User: The target is a SpoIIAA-like protein from Lutibacter.

Target sequence: MVSSTNKFKIYPEYNLVIELHSGTLNLTSYLNFKKKLFTHKEFKSGMNYFINLKKVNFDAPTKDIEKFADFNNQRPSFSERRKIALVTDTPSQVVSTTIYKSLLSNHNQDIEIFSTNEKALSWLITEPITQARYKEVLAEL

Starting binder: MRSDEEEFEEFFRELAREWRTGYVNVRISKRELRRFLRAISRGELRLGRDPERYFERAWRELR

A model of the two together, with the target as the first chain:
């Protein structure tokens, strides 16, 4: 039995999508989640991503990771580079995201792996931001 | 100069070291990764068939 929770929040003012995932993440649940995200009225192609994987369990890391990478590699290239932060807390998550990153090709995107929310968010938000607003975003991660 | 196992152990030591600081910059090429995963699947490396055990070992040994 597979159980997962997949949520997003969009900050158009920072060109940022927050993805919060928990439970067992597989290709089917991931694709269903992305369909909801991509059809959301606030979503725009070219946004940067903060992807929280800290509560995710990976069932079959090698083969499932290859399928995730294949899906990403088949997406159309964008003219502007996107930043994608993969935020991790466990050995399984670090290894799985490292494998995923190494299998990627042919996309105009930067994918980086982090162990703290703060470093990931600082990397993603390139425009000036007040300390108060930064703390508000951090509270949602 | 290094065996395949020693090379992959060093990669996981660097991965663990960088991850402890908050951000991973170390990289492994697609070719090197496939070589490593094949060695694991064949049982040719001493930590068995689970690549996360290599990270776990590196992480525990880190000071």
């Amino acid at each position: 039995m597979v159980s997962s929770t997949n949520k997003f929040k969009i900050y158009p003012e920072y060109n940022l999508v927050i993805e919060l995932h928990s439970g067992t993440l597989n290709l089917t649940s991931y694709l269903n989640f992305k369909k909801k995200l991509f059809t959301h009225k606030e979503f725009k192609s070219g946004m940067n991503y903060f992807i929280n994987l800290k509560k995710v369990n990976f069932d079959a890391p090698t083969k499932d990771i290859e399928k995730f990478a294949d899906f990403n590699n088949q997406r159309p290239s964008f003219s502007e580079r996107r930043k994608i932060a993969l935020v991790t807390d466990t050995p399984s998550q670090v290894v799985s995201t490292t494998i995923y990153k190494s299998l990627l090709s042919n996309h105009n995107q930067d994918i980086e792996i982090f162990s703290t929310n703060e470093k990931a968010l600082s990397w993603l938000i390139t425009e000036p931001i007040t300390q108060a607003r930064y703390k508000e975003v951090l509270a949602e991660l | 100069m290094r065996s395949d196992e020693e090379e992959f152990e060093e990669f996981f030591r660097e991965l663990a070291r960088e991850w402890r600081t908050g951000y991973v910059n170390v990289r492994i090429s697609k070719r090197e990764l496939r070589r490593f995963l094949r060695a694991i699947s064949r049982g040719e490396l001493r930590l068995g068939r689970d690549p996360e055990r290599y990270f776990e070992r590196a992480w525990r040994e880190l000071r």

All structures and binding outcomes here are computed rather than measured. What is the expected binding outcome of the first step, T21Q/L37D?

Model: Greatly diminished binding is predicted, so the starting design remains the incumbent. Binder position 21 keeps its backbone hydrogen bond to target Lys119. In the binder's second helix, Leu37 rests against target Ile99, whereas Asp37 finds no stable partner, and binder Phe11 also loses target Thr98. A charge at a hydrophobic contact is the likelier cause, though the two changes are not separated.

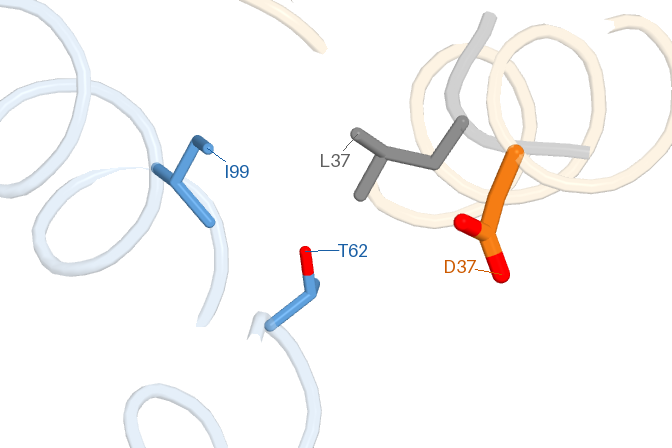
L37D beside target Thr62 and Ile99, with the old side chain gray, the new one orange and target residues blue. These views use one predicted model apiece and draw its polar contacts as dashes; some don't hold up in repeat predictions, and the text doesn't count them.

User: If we introduced F12M, should we expect the binder to improve?

Model: No, expect a decline. Phe12, in the binder's first helix, only grazes target Val95, while methionine packs against it. That added contact does not explain the result; perhaps the ring supports the binder's own fold.

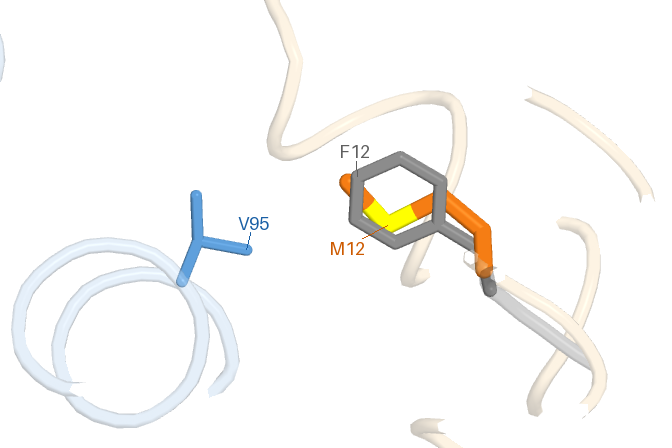
F12M beside target Val95.

User: Tell me if W19S compromises binding.

Model: Yes, predicted binding is severely compromised. Trp19, in the binder's first helix, lies against target Thr88, Asp89, Val94 and Ser115, hydrogen bonding to Thr88 and, through its backbone, to Ser115. With serine, the binder cannot be placed reliably. Such a small side chain probably cannot cover the surface the indole spans.

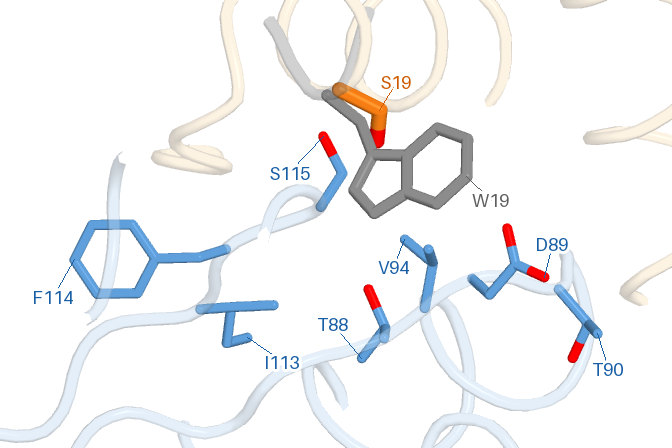
W19S with target residues including Thr88, Asp89, Val94 and Ser115.

User: Is the binder worse than the incumbent after F12Y?

Model: Yes, it is predicted to bind far worse. The light touch of binder Phe12 on target Val95 gives way to an uncertain docking. Tyrosine adds only a hydroxyl, which suggests little tolerance here for extra length or polarity.

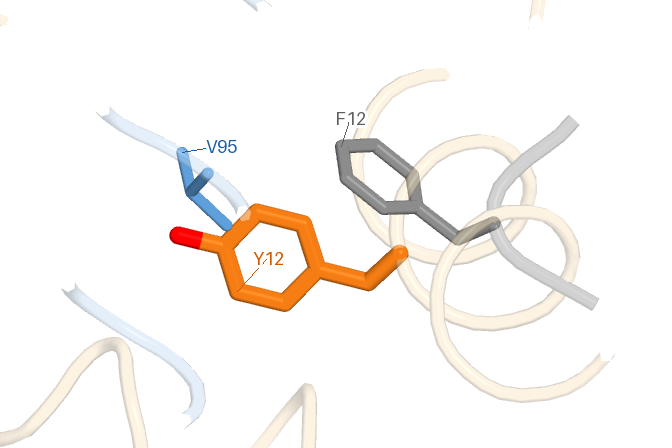
F12Y next to target Val95.

User: What binding outcome is expected from W19K/E56K?

Model: Much weaker binding is expected. In the incumbent, Trp19 covers the target patch around Thr88 and Val94, and Glu56, in the binder's third helix, leans on target Pro91. The double lysine variant has no dependable placement. Given W19S, losing the indole may be enough, but the share of E56K is unknown.

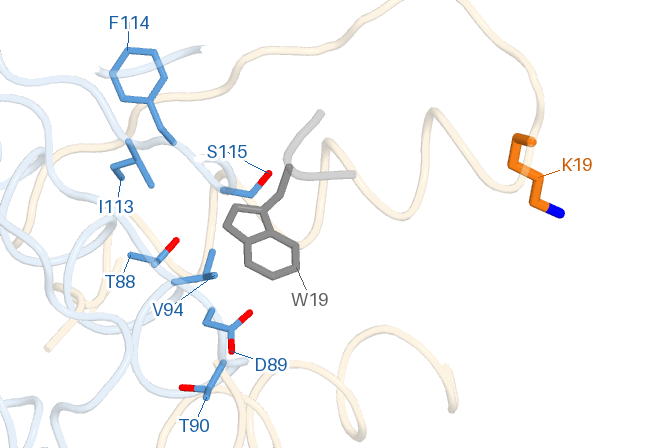
W19K overlaid on the incumbent's pose, near target Thr88, Asp89, Val94 and Ser115.

User: Should we expect an improvement from L37E/E56R?

Model: No, expect a steep decline. Binder Leu37 and Glu56 meet target Ile99 and Pro91 respectively, and no convincing complex emerges once they are replaced. An acid at binder position 37 again accompanies a loss, plausibly because it suits the hydrophobic partner poorly, but again it is not the only change.

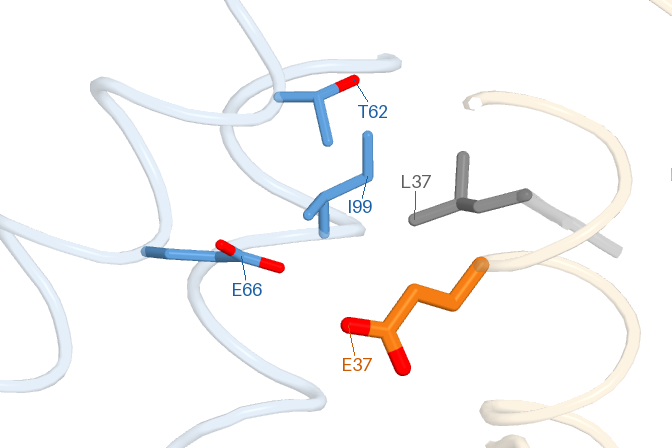
L37E overlaid on the incumbent's pose, with target Thr62, Glu66 and Ile99.

User: Tell me whether F55Y harms binding.

Model: Yes, modelled binding suffers badly. Phe55, in the binder's third helix, sits on target Pro91, Val94 and Val95, while the tyrosine variant has no clear binding position. These nonpolar side chains probably offer a hydroxyl nothing to replace the water it sheds.

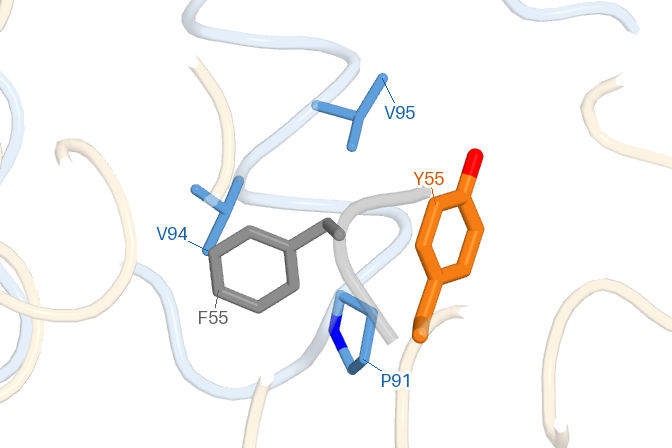
F55Y overlaid on the incumbent's pose, with target Pro91, Val94 and Val95.

User: Does F55M make a worse binder than the incumbent?

Model: Yes, it is predicted to bind much worse. Methionine is hydrophobic, yet yields no reliable fit where phenylalanine covers target Pro91, Val94 and Val95. Together with F55Y, this suggests the site needs both a ring's shape and a nonpolar edge.

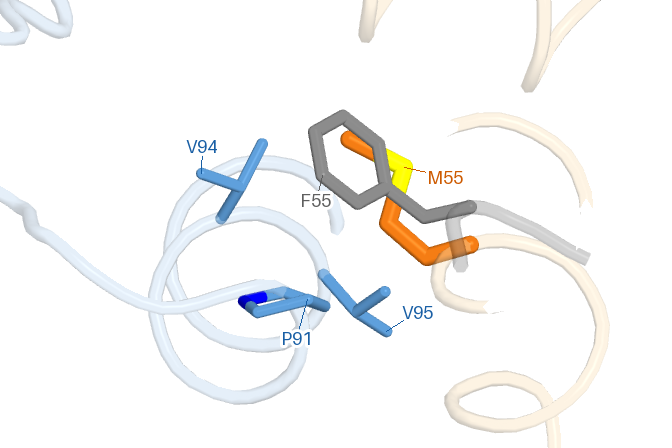
F55M with target Pro91, Val94 and Val95.

User: What is the expected binding outcome of T21H?

Model: Improved binding is predicted, and this variant becomes the incumbent. At the end of the binder's first helix, threonine and histidine make the same backbone hydrogen bond to target Lys119, so the contacts leave the gain unexplained.

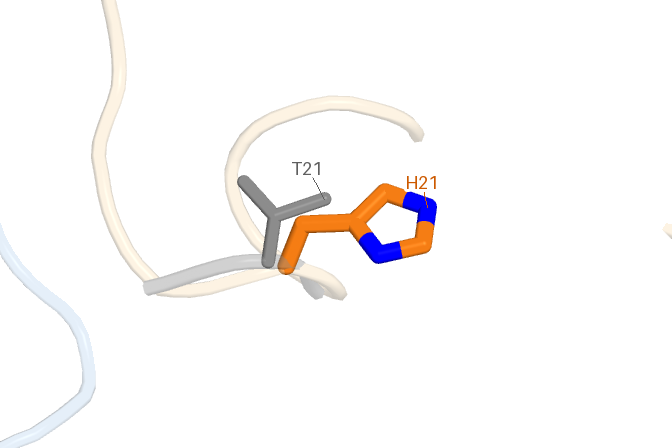
T21H, with no target residue near enough to draw.

User: If we added L15E, should the binder improve?

Model: No, expect a large decline. Leu15, in the binder's first helix, nestles against target Val94 and Thr98, and glutamate leaves the complex unresolved. Burying a carboxylate on this largely nonpolar surface is probably too costly.

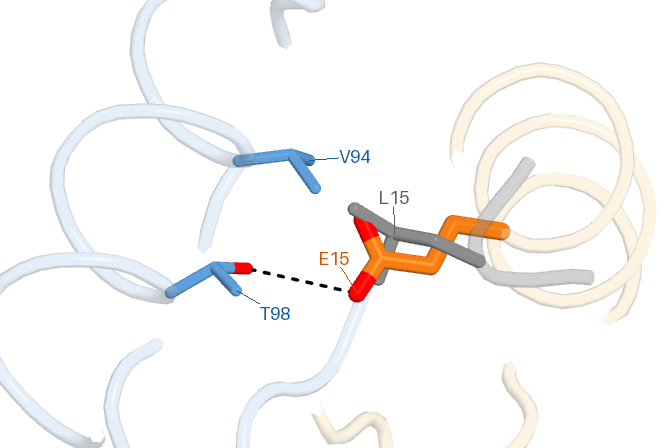
L15E beside target Val94 and Thr98.

User: Tell me if F12I compromises binding.

Model: Yes, computed binding is heavily compromised. Binder Phe12 still just brushes target Val95, yet with isoleucine no trustworthy arrangement appears. Since methionine, tyrosine and isoleucine all lose ground, phenylalanine's exact shape may matter for packing within the binder.

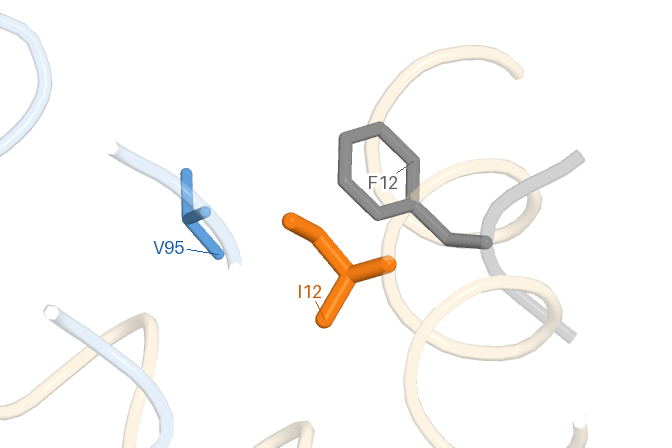
F12I near target Val95.

User: Is the binder worse than the incumbent after F11L?

Model: Yes, far worse in the predictions. Phe11, in the binder's first helix, presses on target Thr98, whereas the leucine variant is not docked with any certainty. Leucine preserves hydrophobicity, so the ring's reach or flat face may be what counts.

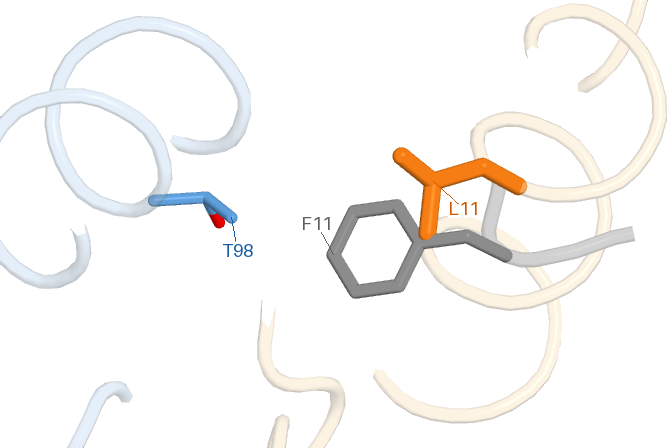
F11L beside target Thr98.

User: What binding outcome should we expect from Y23R/W59E?

Model: Improved binding is expected, and both changes join T21H in the incumbent. In the binder's loop, Arg23 retains tyrosine's packing against target Glu112 and Phe114 and adds a salt bridge to that glutamate. In the binder's third helix, Trp59 has no lasting target contact, while Glu59 skims target Pro91. Binder Leu15 and Leu37 lose target Thr98 and Ile99 respectively. The salt bridge is an appealing explanation, but this step cannot assign the credit.

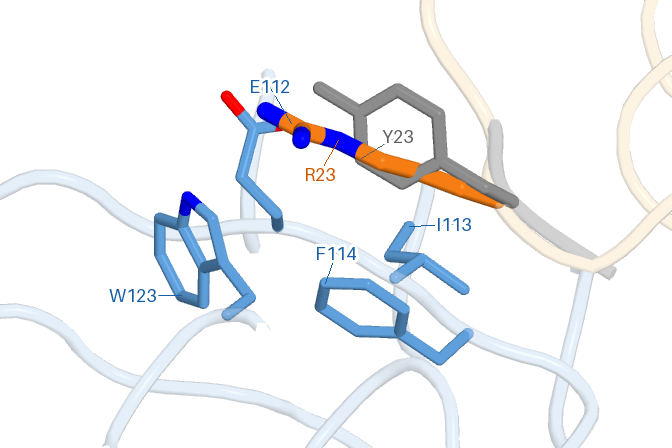
Y23R with target Glu112, Ile113, Phe114 and Trp123.

User: If we introduced R20P, should we expect an improvement?

Model: Yes, a large improvement is expected, and R20P enters the incumbent. Neither residue at this position, late in the binder's first helix, holds a contact with the target, but the binder shifts. Its Phe11 and Phe12 now pack against target Val95, and its Leu15 reaches target Pro91. Binder Arg27 leaves the like charge of target Lys101, while hydrogen bonds from binder Trp19 to target Thr88 and binder His21 to target Lys119 disappear. Proline may restrict the backbone in a way that seats the helix better.

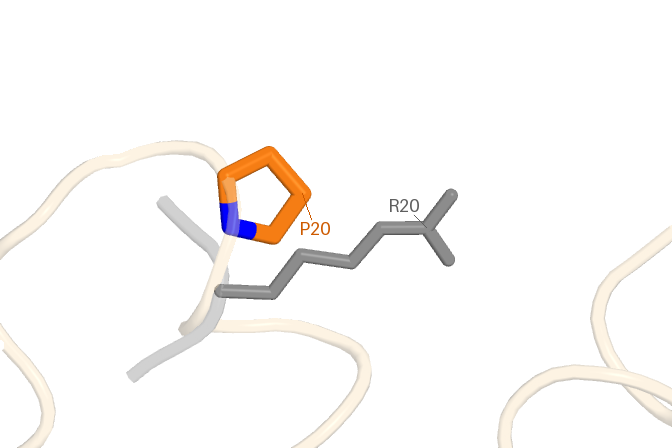
R20P, with no target residue close enough to show.

User: Tell me whether E52Q weakens binding.

Model: No, predicted binding is about the same, and the incumbent stays. In the binder's third helix, Gln52 still touches target Pro91 but lacks glutamate's hydrogen bonds to target Ser92. Binder Leu47 gains a backbone hydrogen bond to that serine and loses target Phe58, while binder Phe36 and Leu37 lose target Ile99. The glutamate's bonds appear dispensable or compensated.

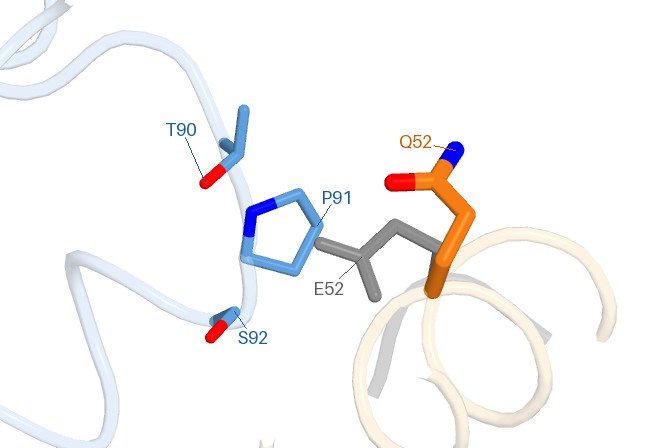
E52Q with target Thr90, Pro91 and Ser92.

User: Is the binder worse than the incumbent after V24H/R57E?

Model: Yes, it is predicted to bind far worse. Val24, in the binder's loop, tucks against target Val94, Ile113, Phe114 and Ser115 and pairs backbones with Ile113. Binder Arg57, in the third helix, has no consistent target partner. The variant lacks a credible placement, possibly because the larger, polar histidine disrupts that snug site, though R57E could contribute.

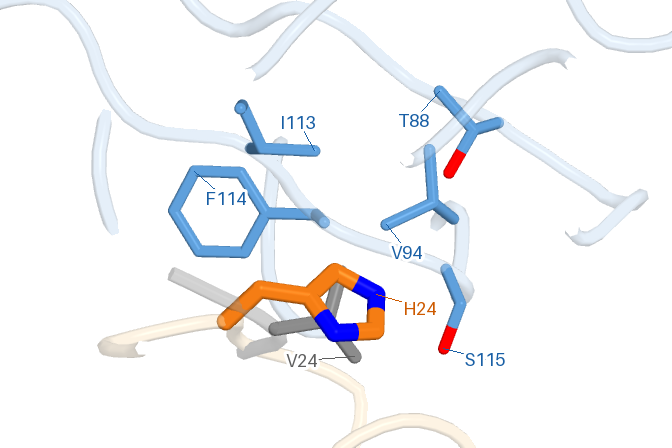
V24H with target Thr88, Val94, Ile113, Phe114 and Ser115.

User: What is the expected binding outcome of G22S?

Model: Sharply diminished binding is predicted. In the binder's loop, Ser22 keeps glycine's backbone pairing with target Ser115, adds another hydrogen bond there and touches target Lys119, while binder Phe36 loses target Ile99. The local contacts do not explain the drop; the loop may need a conformation that glycine adopts more easily.

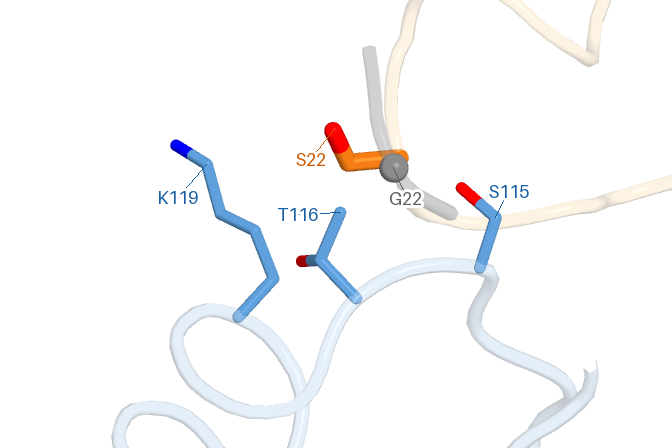
G22S with target Ser115, Thr116 and Lys119.

User: Should we expect F11L/R23Y to improve the binder?

Model: No, expect a major decline. Binder Phe11 now lies on target Val95 and Thr98, and binder Arg23 forms its salt bridge with target Glu112 while touching target Phe114. Replacing both leaves the docking in doubt. F11L alone is very damaging in an earlier incumbent, so this says little about the salt bridge's worth.

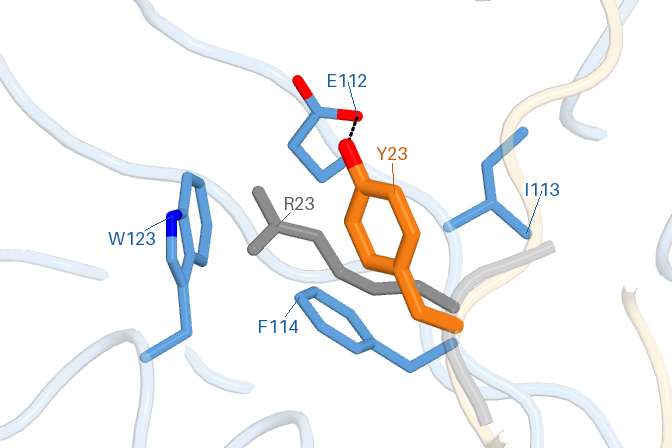
R23Y with target Glu112, Ile113, Phe114 and Trp123.

User: Tell me if G22I/E52L compromises binding.

Model: Yes, predicted binding is severely compromised. Binder Gly22 pairs with the backbone of target Ser115, and binder Glu52 engages target Pro91 and Ser92; the variant has no well-defined position. A branched side chain may distort the loop, consistent with G22S, but the effect of E52L is not isolated.

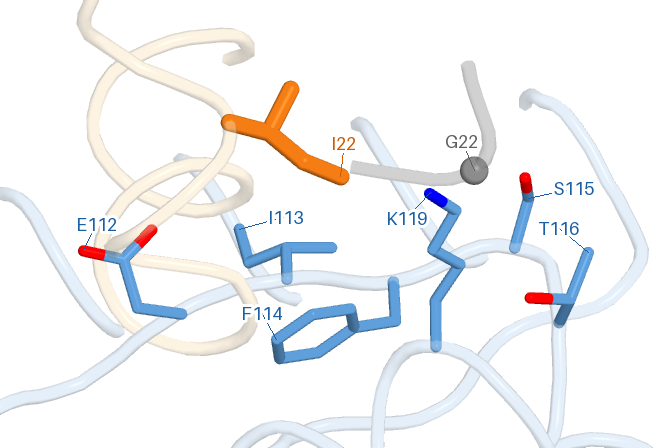
G22I overlaid on the incumbent's pose, near target Phe114, Ser115, Thr116 and Lys119.

User: Which design is best overall, and what does this target want from a binder?

Model: The best carries R20P/T21H/Y23R/W59E and is predicted to bind far better than the start, with a confidently modelled interface.

Final binder: MRSDEEEFEEFFRELAREWPHGRVNVRISKRELRRFLRAISRGELRLGRDPERYFERAERELR

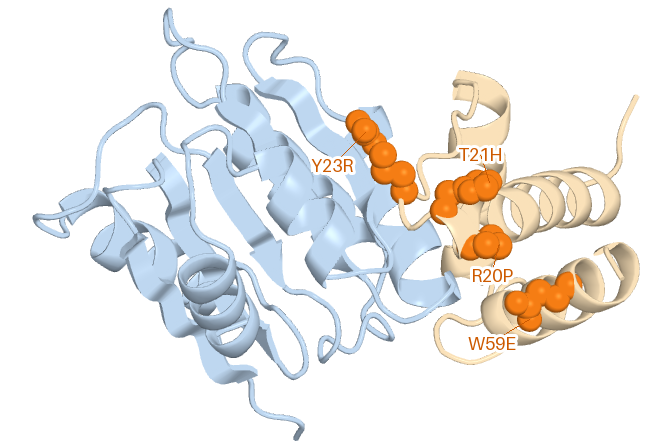
The whole final complex, with the target pale blue, the binder pale orange and side chains that differ from the start as orange spheres.

The predictions favor hydrophobic cover for the target's helical surface at Pro91, Val94, Val95, Thr98 and Ile99. On the binder, that means phenylalanine at 11, 12 and 55, leucine at 15 and probably 37, and tryptophan at 19, spanning from target Val94 to Asp89 and Ser115.

They also favor a binder loop whose Gly22 and Val24 pair with the backbone of target Ser115 and Ile113. Just before it, binder Pro20 and His21 help without steady target contacts in the final complex. Binder Arg23, opposite target Glu112, is favored together with binder Glu59, and binder position 52 accepts glutamate or glutamine.

The predictions argue against acids in the hydrophobic contacts, a side chain at binder position 22, probably polar bulk at 24, and even conservative replacements of the binder's Phe11, Phe12 or Phe55.